The target was a bacterial response regulatory domain-containing protein.

Target sequence: MAKILIAEDEIDISFIVETVLVKTGYAVITAFDGETALAKALAEKPDLILLDIMMPKMDGFTVNSKLKENPETKDIKVLIMTAKGGMKGLFDLEKKYAVNGYMEKPFQVNMLLDKVKEVLEGKK

Starting nanobody, numbered sequentially along its chain: EVQLVESGGGLVQAGGSLRLSCAASGSTFDIYEMGWYRQAPGKQRVVVASIFDDGDTIYSNSVKGRFTISRDNAKNTVYLQMNSLKPEDTAVYYCWLITYTIRLYWGQGTQVTVSS

The predicted pose of the binder on its target:
Amino acid sequence: MAKILIAEDEIDISFIVETVLVKTGYAVITAFDGETALAKALAEKPDLILLDIMMPKMDGFTVNSKLKENPETKDIKVLIMTAKGGMKGLFDLEKKYAVNGYMEKPFQVNMLLDKVKEVLEGKK
Amino acid sequence: EVQLVESGGGLVQAGGSLRLSCAASGSTFDIYEMGWYRQAPGKQRVVVASIFDDGDTIYSNSVKGRFTISRDNAKNTVYLQMNSLKPEDTAVYYCWLITYTIRLYWGQGTQVTVSS
Repeated sequence: MAKILIAEDEIDISFIVETVLVKTGYAVITAFDGETALAKALAEKPDLILLDIMMPKMDGFTVNSKLKENPETKDIKVLIMTAKGGMKGLFDLEKKYAVNGYMEKPFQVNMLLDKVKEVLEGKK
Repeated sequence: EVQLVESGGGLVQAGGSLRLSCAASGSTFDIYEMGWYRQAPGKQRVVVASIFDDGDTIYSNSVKGRFTISRDNAKNTVYLQMNSLKPEDTAVYYCWLITYTIRLYWGQGTQVTVSS
């Protein structure tokens, strides 16, 4: 059973994503800010973090950087959620900070599930 | 816009039964999941049960075997049959609905009171 950390500050979106992923058979952990997301990533070692860019205390760019810089979390797969495009290039500066996937808001249930499966099953 | 109309709450003695209903109306929408949560005085809200458009269900451990959630997709209505009620089931029960477009709607809540 894959374990997914949802890092999303909007409670309604977090709840929806959680119930969708739980229904599919994933174990789910939630964080509502970037600092909590980092702490839980280290403590729980999820297989995937679903990471919103715009969060209080620490944004998703910073969270991703810190995950990649720490040997204990650098291999956690990262799927970015964002309101609009253009930001994918910032993560693809081609170094150790590249993410495993990218999903634009707004999205639908099937897009979420397809992307999560894609990222968990392997990179392209 | 979506509206949720709840009914069926009330006062019942321990061991009794109630059936809650929640009807969704409004704009055309594609429902992914409907469910119930409850909030007891001085406690946090907890999910009670939910049902997906494919008929799969989820129950909290505290209600398994006593509560049954069901759904009439033609009427966009969810039901919660509550049997063997206990005083600890006393709470405001809220209906909620999630769409395939990642939108969440809540009802106004209905009081359930279980006396010993």

All structures and binding changes described here were computed predictions rather than measurements.

## Variant 1: I58L and Y100N

The binder's I58, in CDR2, grazed target V22, while Y100, in CDR3, packed against target V109 and shared a backbone hydrogen bond with it. Adding I58L and Y100N was predicted to make binding much weaker, so the starting design remained the parent sequence. L58 brushed target V22 and K23, and N100 kept the hydrogen bond but not the packing. Neither replacement could be assigned the loss by itself.

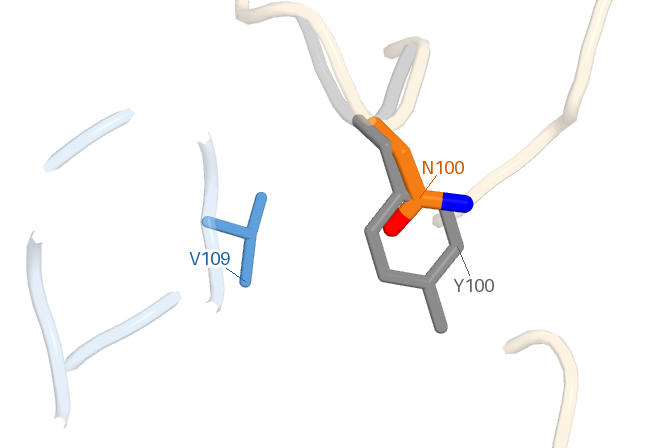
Y100N beside target V109, with the old side chain in gray, the new one in orange and the target in blue. Dashes in these pictures mark polar contacts in a single prediction; a bond that most other predictions lack is treated as absent in the text.

## Variant 2: F29S, Y100N and I102M

Y100N was next combined with F29S, at a CDR1 position without steady target contact, and I102M in CDR3, where isoleucine lay against target I16, F107, Q108 and V109. This variant was modelled as the stronger binder and became the parent sequence. M102 kept those contacts and added target V17, while S29 made no lasting contact and N100 retained the backbone hydrogen bond. The longer, flexible methionine may have filled this largely hydrophobic patch better, although its effect was not isolated.

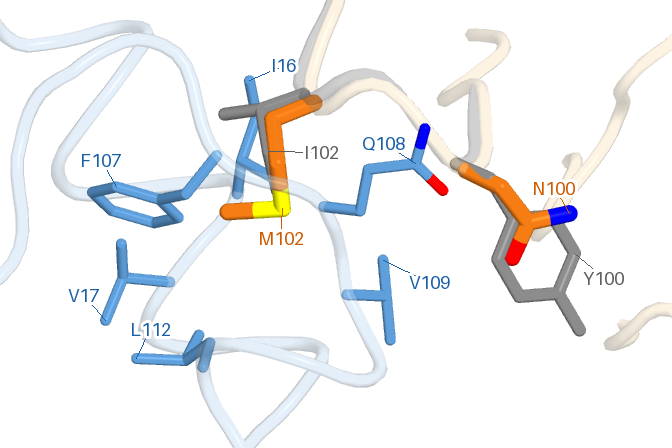
I102M and Y100N with target I16, V17, F107, Q108 and V109.

## Variant 3: E33Y and D54S

E33Y replaced a CDR1 glutamate that touched and hydrogen-bonded to target T19, and D54S replaced a CDR2 aspartate that formed a salt bridge with target K23. Relative to the parent sequence, the variant was expected to bind far worse and was dropped. It could not be placed reliably on the target. Losing a negative charge beside the lysine, or crowding the threonine with a ring, might have contributed.

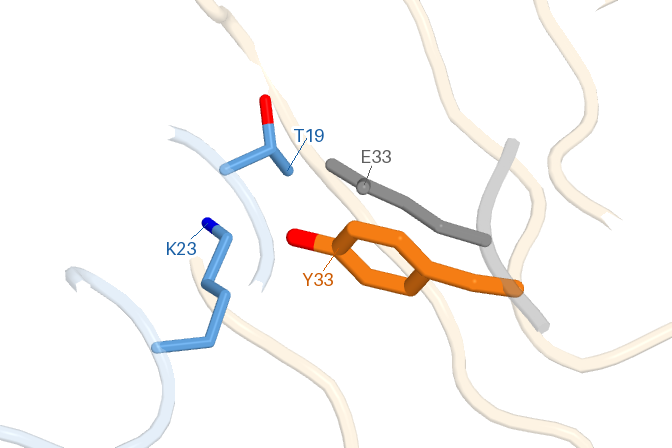
E33Y with target T19 and K23.

## Variant 4: N100H and T101S

In CDR3, N100 held the backbone hydrogen bond to target V109, and T101 lightly touched target F107 and Q108. Computed binding after N100H and T101S was stronger, and both were carried forward. The new residues made the same contacts as the old, so the local interactions did not explain the gain. Farther away, the binder's I58 now packed against target K23, perhaps reflecting a small shift in how the nanobody sat.

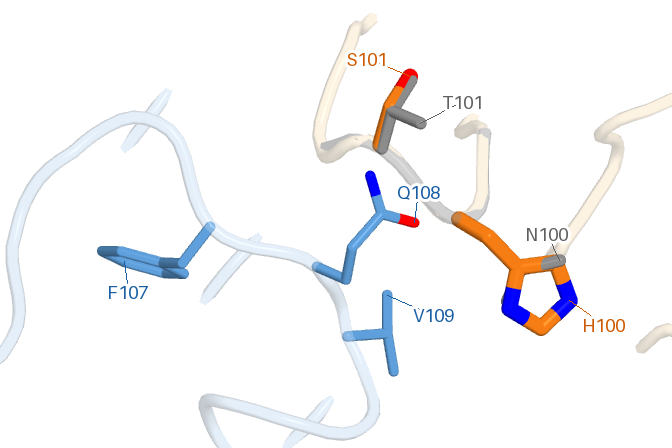
N100H and T101S with target F107, Q108 and V109.

## Variant 5: H100Y and M102V

H100Y restored tyrosine opposite the backbone of target V109, and M102V shortened the side chain lying against target I16, V17, F107, Q108 and V109. The variant performed worse than the parent sequence in the prediction and was set aside. Y100 regained its packing, but V102 lost target V17 and V109, and the binder's I58 no longer packed against target K23. Valine was probably too short for its patch, and the restored ring did not compensate.

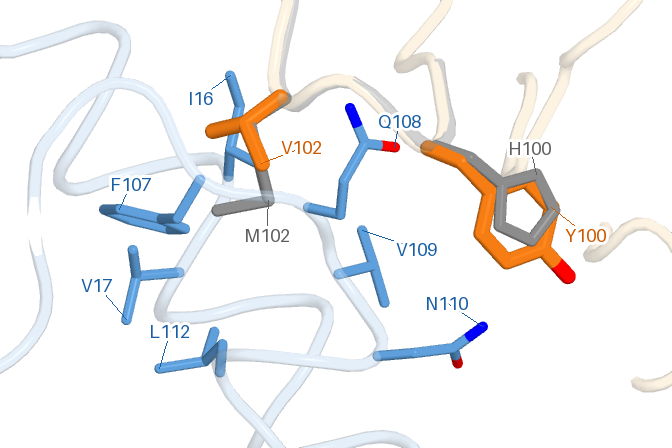
M102V and H100Y with target I16, V17, F107, Q108 and V109.

## Variant 6: F52E and T99P

The CDR2 residue F52 rested against target K23, while T99 in CDR3 only skimmed target V109. Introducing F52E and T99P was predicted to weaken binding greatly, and neither was kept. No dependable binding arrangement emerged. Glutamate could in principle pair with lysine, but it lacks a ring to cover the lysine's hydrocarbon stem, and proline may have distorted CDR3.

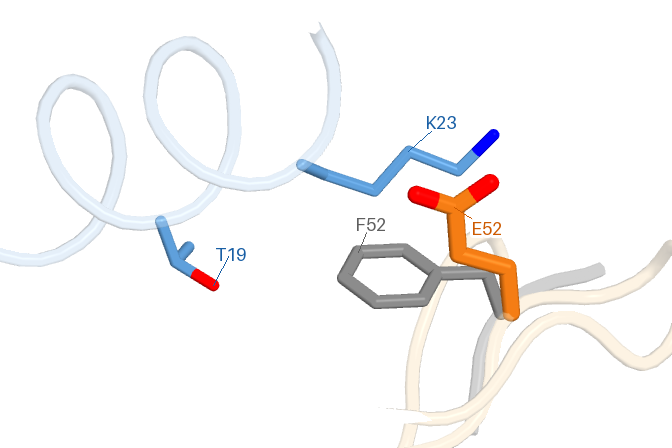
F52E with target T19 and K23, the variant superimposed on the pose of the parent sequence.

## Variant 7: I58V and M102L

I58V trimmed the binder side chain resting on target K23, and M102L replaced the methionine spanning target I16, V17 and F107 through V109. Of variant and parent sequence, the variant was the weaker predicted binder and was discarded. V58 had no stable contact, and L102 kept every partner except target V17. Both replacements preserved hydrophobic character, which suggested that reach and shape also mattered.

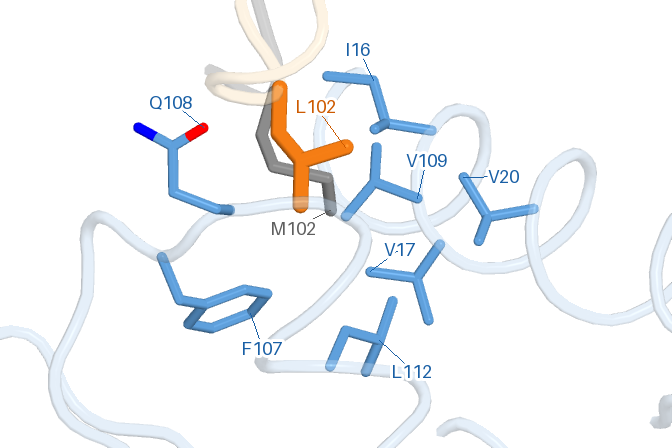
M102L with target I16, V17, F107, Q108 and V109.

## Variant 8: I58T, I98W and H100S

The binder's I58 packed against target K23, I98 in CDR3 sat on the helical target residues F15 and I16, and H100 bonded to the backbone of target V109. With I58T, I98W and H100S, the nanobody was expected to bind far worse than the parent sequence, which was retained. Its position on the target was uncertain. Tryptophan may have been too bulky against the helix, though the other replacements could also have contributed.

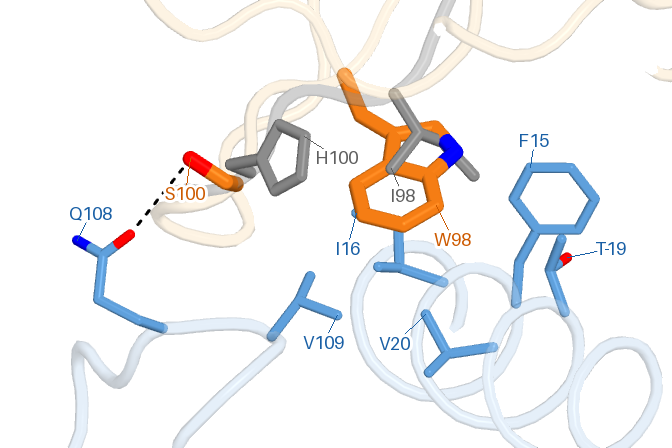
I98W and H100S with target F15, I16, T19 and V109.

## Variant 9: Y32L and D56L

Y32 in CDR1 bridged target V20 and V109, while D56 in CDR2 both packed against target K23 and formed a salt bridge with it. Predicted binding after Y32L and D56L was weaker, leaving the parent sequence unchanged. L32 reached only target V109, and L56 kept the packing without the charge pairing. Leucine apparently supplied too little span at one site, the wrong chemistry at the other, or both.

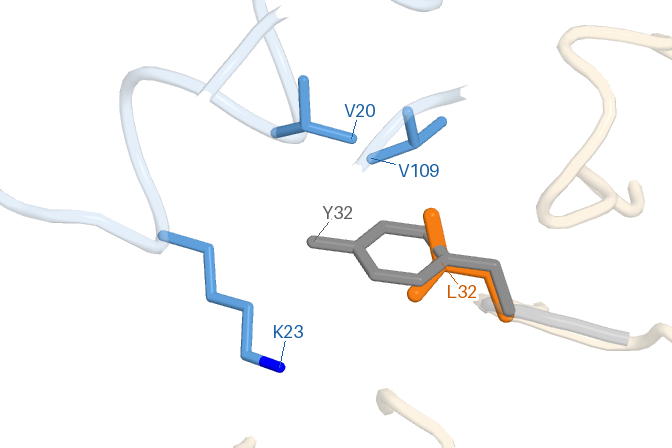
Y32L with target V20, K23 and V109.

## Variant 10: D56R and R103K

D56R reversed the charge of a salt-bridge partner of target K23, and R103K altered a CDR3 residue that just grazed target I16. In the computation, the variant performed far worse than the parent sequence and was rejected. Its contacts could not be assigned with confidence. Since R103K conserved charge at a marginal position, repulsion between the binder's R56 and the target lysine was the likelier cause.

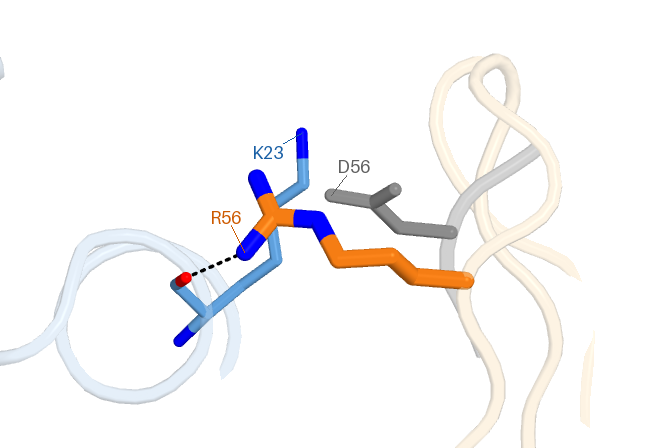
D56R with target K23.

## Variant 11: I98L and L104W

The CDR3 residues I98 and L104 both lay against target F15 and I16, with L104 also touching target D12. Adding I98L and L104W was expected to make binding much weaker, and the pair was dropped. Both positions lost target F15, although W104 gained target I13. Elsewhere, binder R45 formed a salt bridge with target D12, binder W106 packed against that aspartate, and binder W96 took over from E33 in packing against target T19. These additions seemingly could not offset a looser hold on the target's phenylalanine.

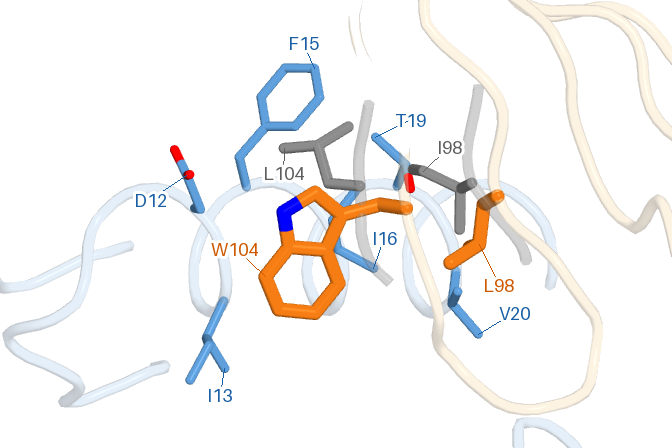
L104W and I98L with target D12, I13, F15, I16 and T19.

## Variant 12: D54K and I98V

D54K put a positive charge where aspartate had paired with target K23, and I98V shortened the side chain on target F15 and I16. This variant was modelled as by far the weaker binder, so the parent sequence stood. No trustworthy complex was obtained. Charge repulsion and poorer packing against the helix were both plausible causes.

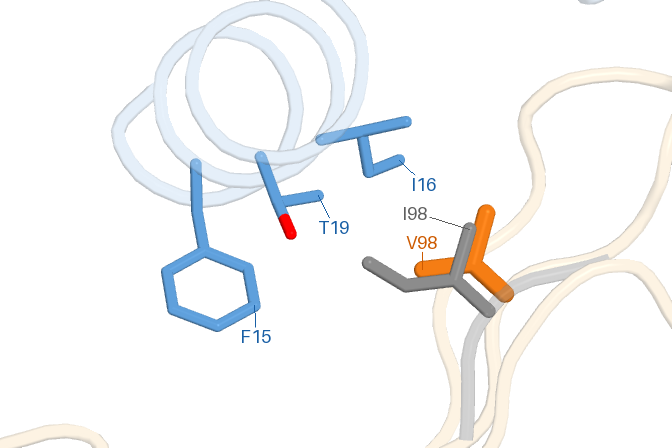
I98V with target F15, I16 and T19.

## Variant 13: M102F and L104Y

The binder's M102 lay between the target helix and the F107 to V109 segment, while L104 covered target D12, F15 and I16. Relative to the parent sequence, the variant with M102F and L104Y was predicted to bind far worse and was not kept. Its placement was unresolved, but rigid aromatic rings may have fitted poorly into spaces suited to aliphatic chains.

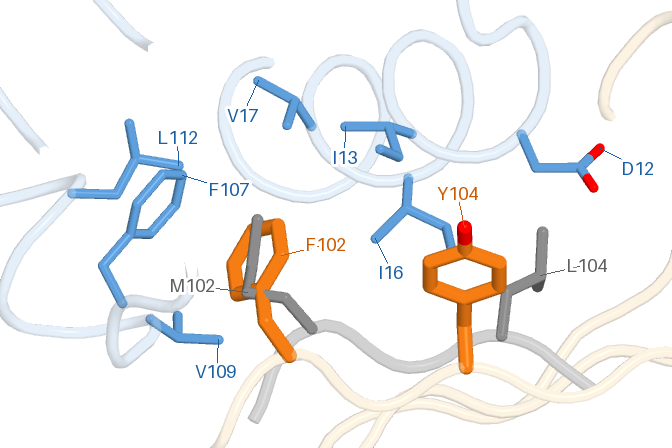
M102F and L104Y with target D12, I16, V17, F107 and V109.

## Variant 14: E33A and T99L

The binder's E33 touched and hydrogen-bonded to target T19, and T99 made glancing contact with target V109. Modelled binding after E33A and T99L was stronger, and this variant became the parent sequence. A33 had no persistent contact, and L99 still only grazed target V109. However, binder F52 and W96 now packed against target T19, and the framework residue W106 hydrogen-bonded to target D12. Removing a glutamate, which is costly to bury, may have let neighboring rings settle onto the helix, though T99L could have shared the credit.

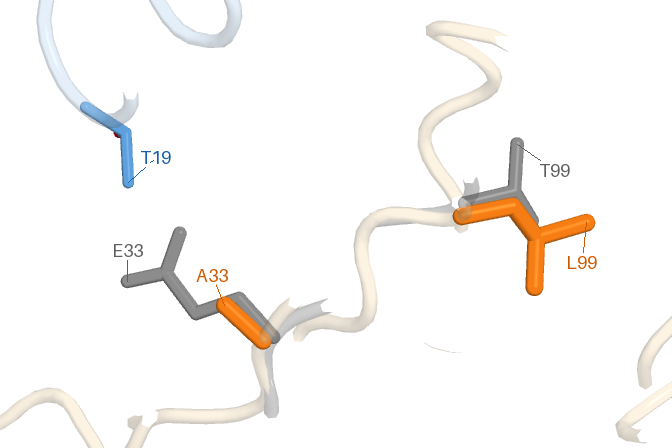
E33A and T99L with target T19.

## Variant 15: D54E and I58E

D54E lengthened an acidic partner of target K23, and I58E made a hydrophobic neighbor of that lysine acidic. The variant was computed to perform worse than the parent sequence and was set aside. E54 made no steady contact, E58 only brushed the lysine, and binder W96 lost its packing against target T19. Negative charge nearby was apparently insufficient without the geometry for a salt bridge.

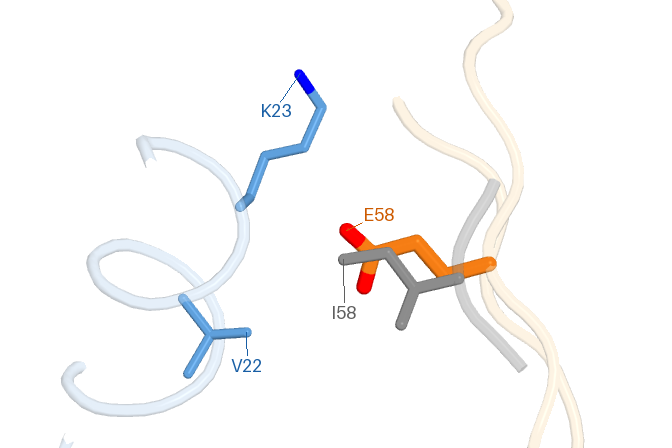
I58E with target V22 and K23.

## Variant 16: F52V and R103F

The binder's F52 now covered target T19 and K23, whereas R103 scarcely reached target I16. Introducing F52V and R103F was predicted to weaken binding sharply, and neither was retained. V52 kept target K23 but lost T19, while F103 remained marginal. The missing ring at position 52 offered the clearest explanation, although an effect of R103F could not be excluded.

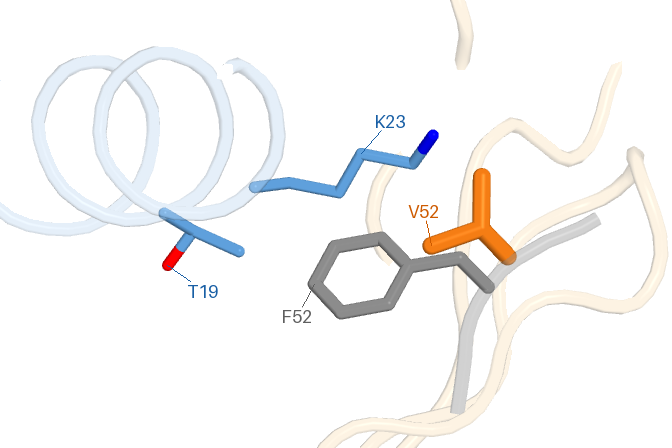
F52V with target T19 and K23.

## Variant 17: D54H and M102N

D54H replaced an aspartate paired with target K23, and M102N replaced the methionine, which at this stage touched target I16, F107, Q108 and V109. The variant was a much weaker predicted binder than the parent sequence and was discarded. H54 held no regular contact. N102 packed against target F107 and hydrogen-bonded to its backbone but lost the other partners. The new bond probably could not repay the lost salt bridge and hydrophobic packing.

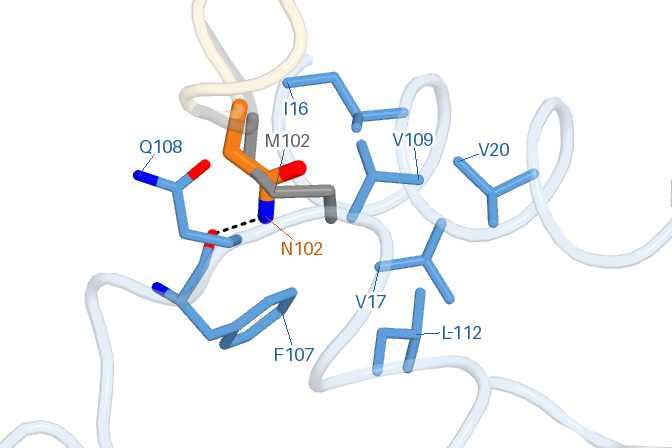
M102N with target I16, F107, Q108 and V109.

## Variant 18: Y32K, L99Y and R103N

The binder's Y32 lay against target V20 and V109, while L99 and R103 grazed target V109 and I16, respectively. With Y32K, L99Y and R103N, the nanobody was expected to bind worse, and the parent sequence was kept. All three positions retained their partners, so contacts alone did not explain the decline. Placing a charged lysine against two valines may have been unfavorable.

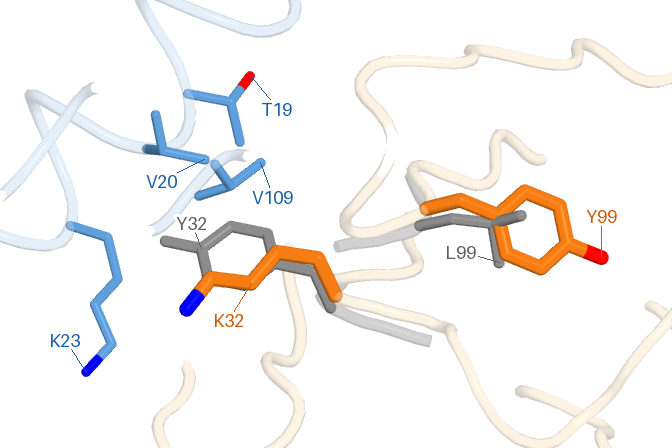
Y32K and L99Y with target T19, V20, K23 and V109.

## The final design and what the target favors

The best design was variant 14, predicted to bind far better than the starting nanobody, from which it differed by F29S, E33A, T99L, Y100H, T101S and I102M.

Final sequence: EVQLVESGGGLVQAGGSLRLSCAASGSTSDIYAMGWYRQAPGKQRVVVASIFDDGDTIYSNSVKGRFTISRDNAKNTVYLQMNSLKPEDTAVYYCWLILHSMRLYWGQGTQVTVSS

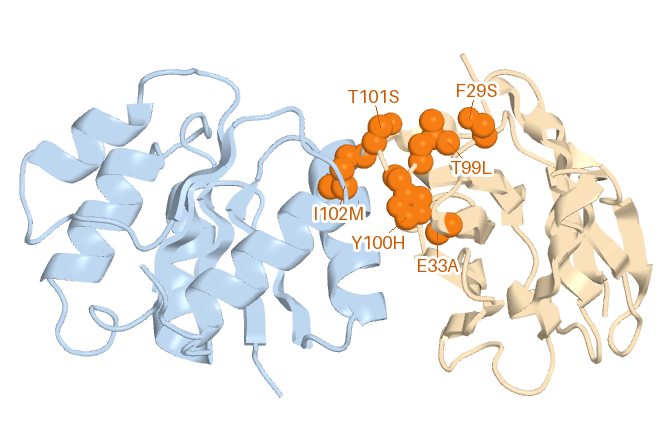
The final complex, with the target in pale blue, the binder in pale orange and the side chains that differ from the start as orange spheres.

Because replacements were always made in combination, preferences at single positions remained inferences. The predictions favored a closely fitted hydrophobic surface over target F15, I16 and T19, formed by the binder's aliphatic I98 and L104 together with V47, W96 and W106. Beside target F107 through V109, they favored a long, flexible methionine at binder position 102, with tyrosine at 32 spanning target V20 and V109. Binder position 100 made its hydrogen bond through the backbone and kept it with several different side chains.

Around target K23, the predictions favored aspartates at binder positions 54 and 56, phenylalanine at 52 and isoleucine at 58. A small residue at 33 appeared to leave room for the binder's rings to reach target T19. They disfavored positive charges or lost salt bridges near the target lysine, aromatic bulk at binder positions 98, 102 and 104, and shorter or polar side chains at 52 and 102.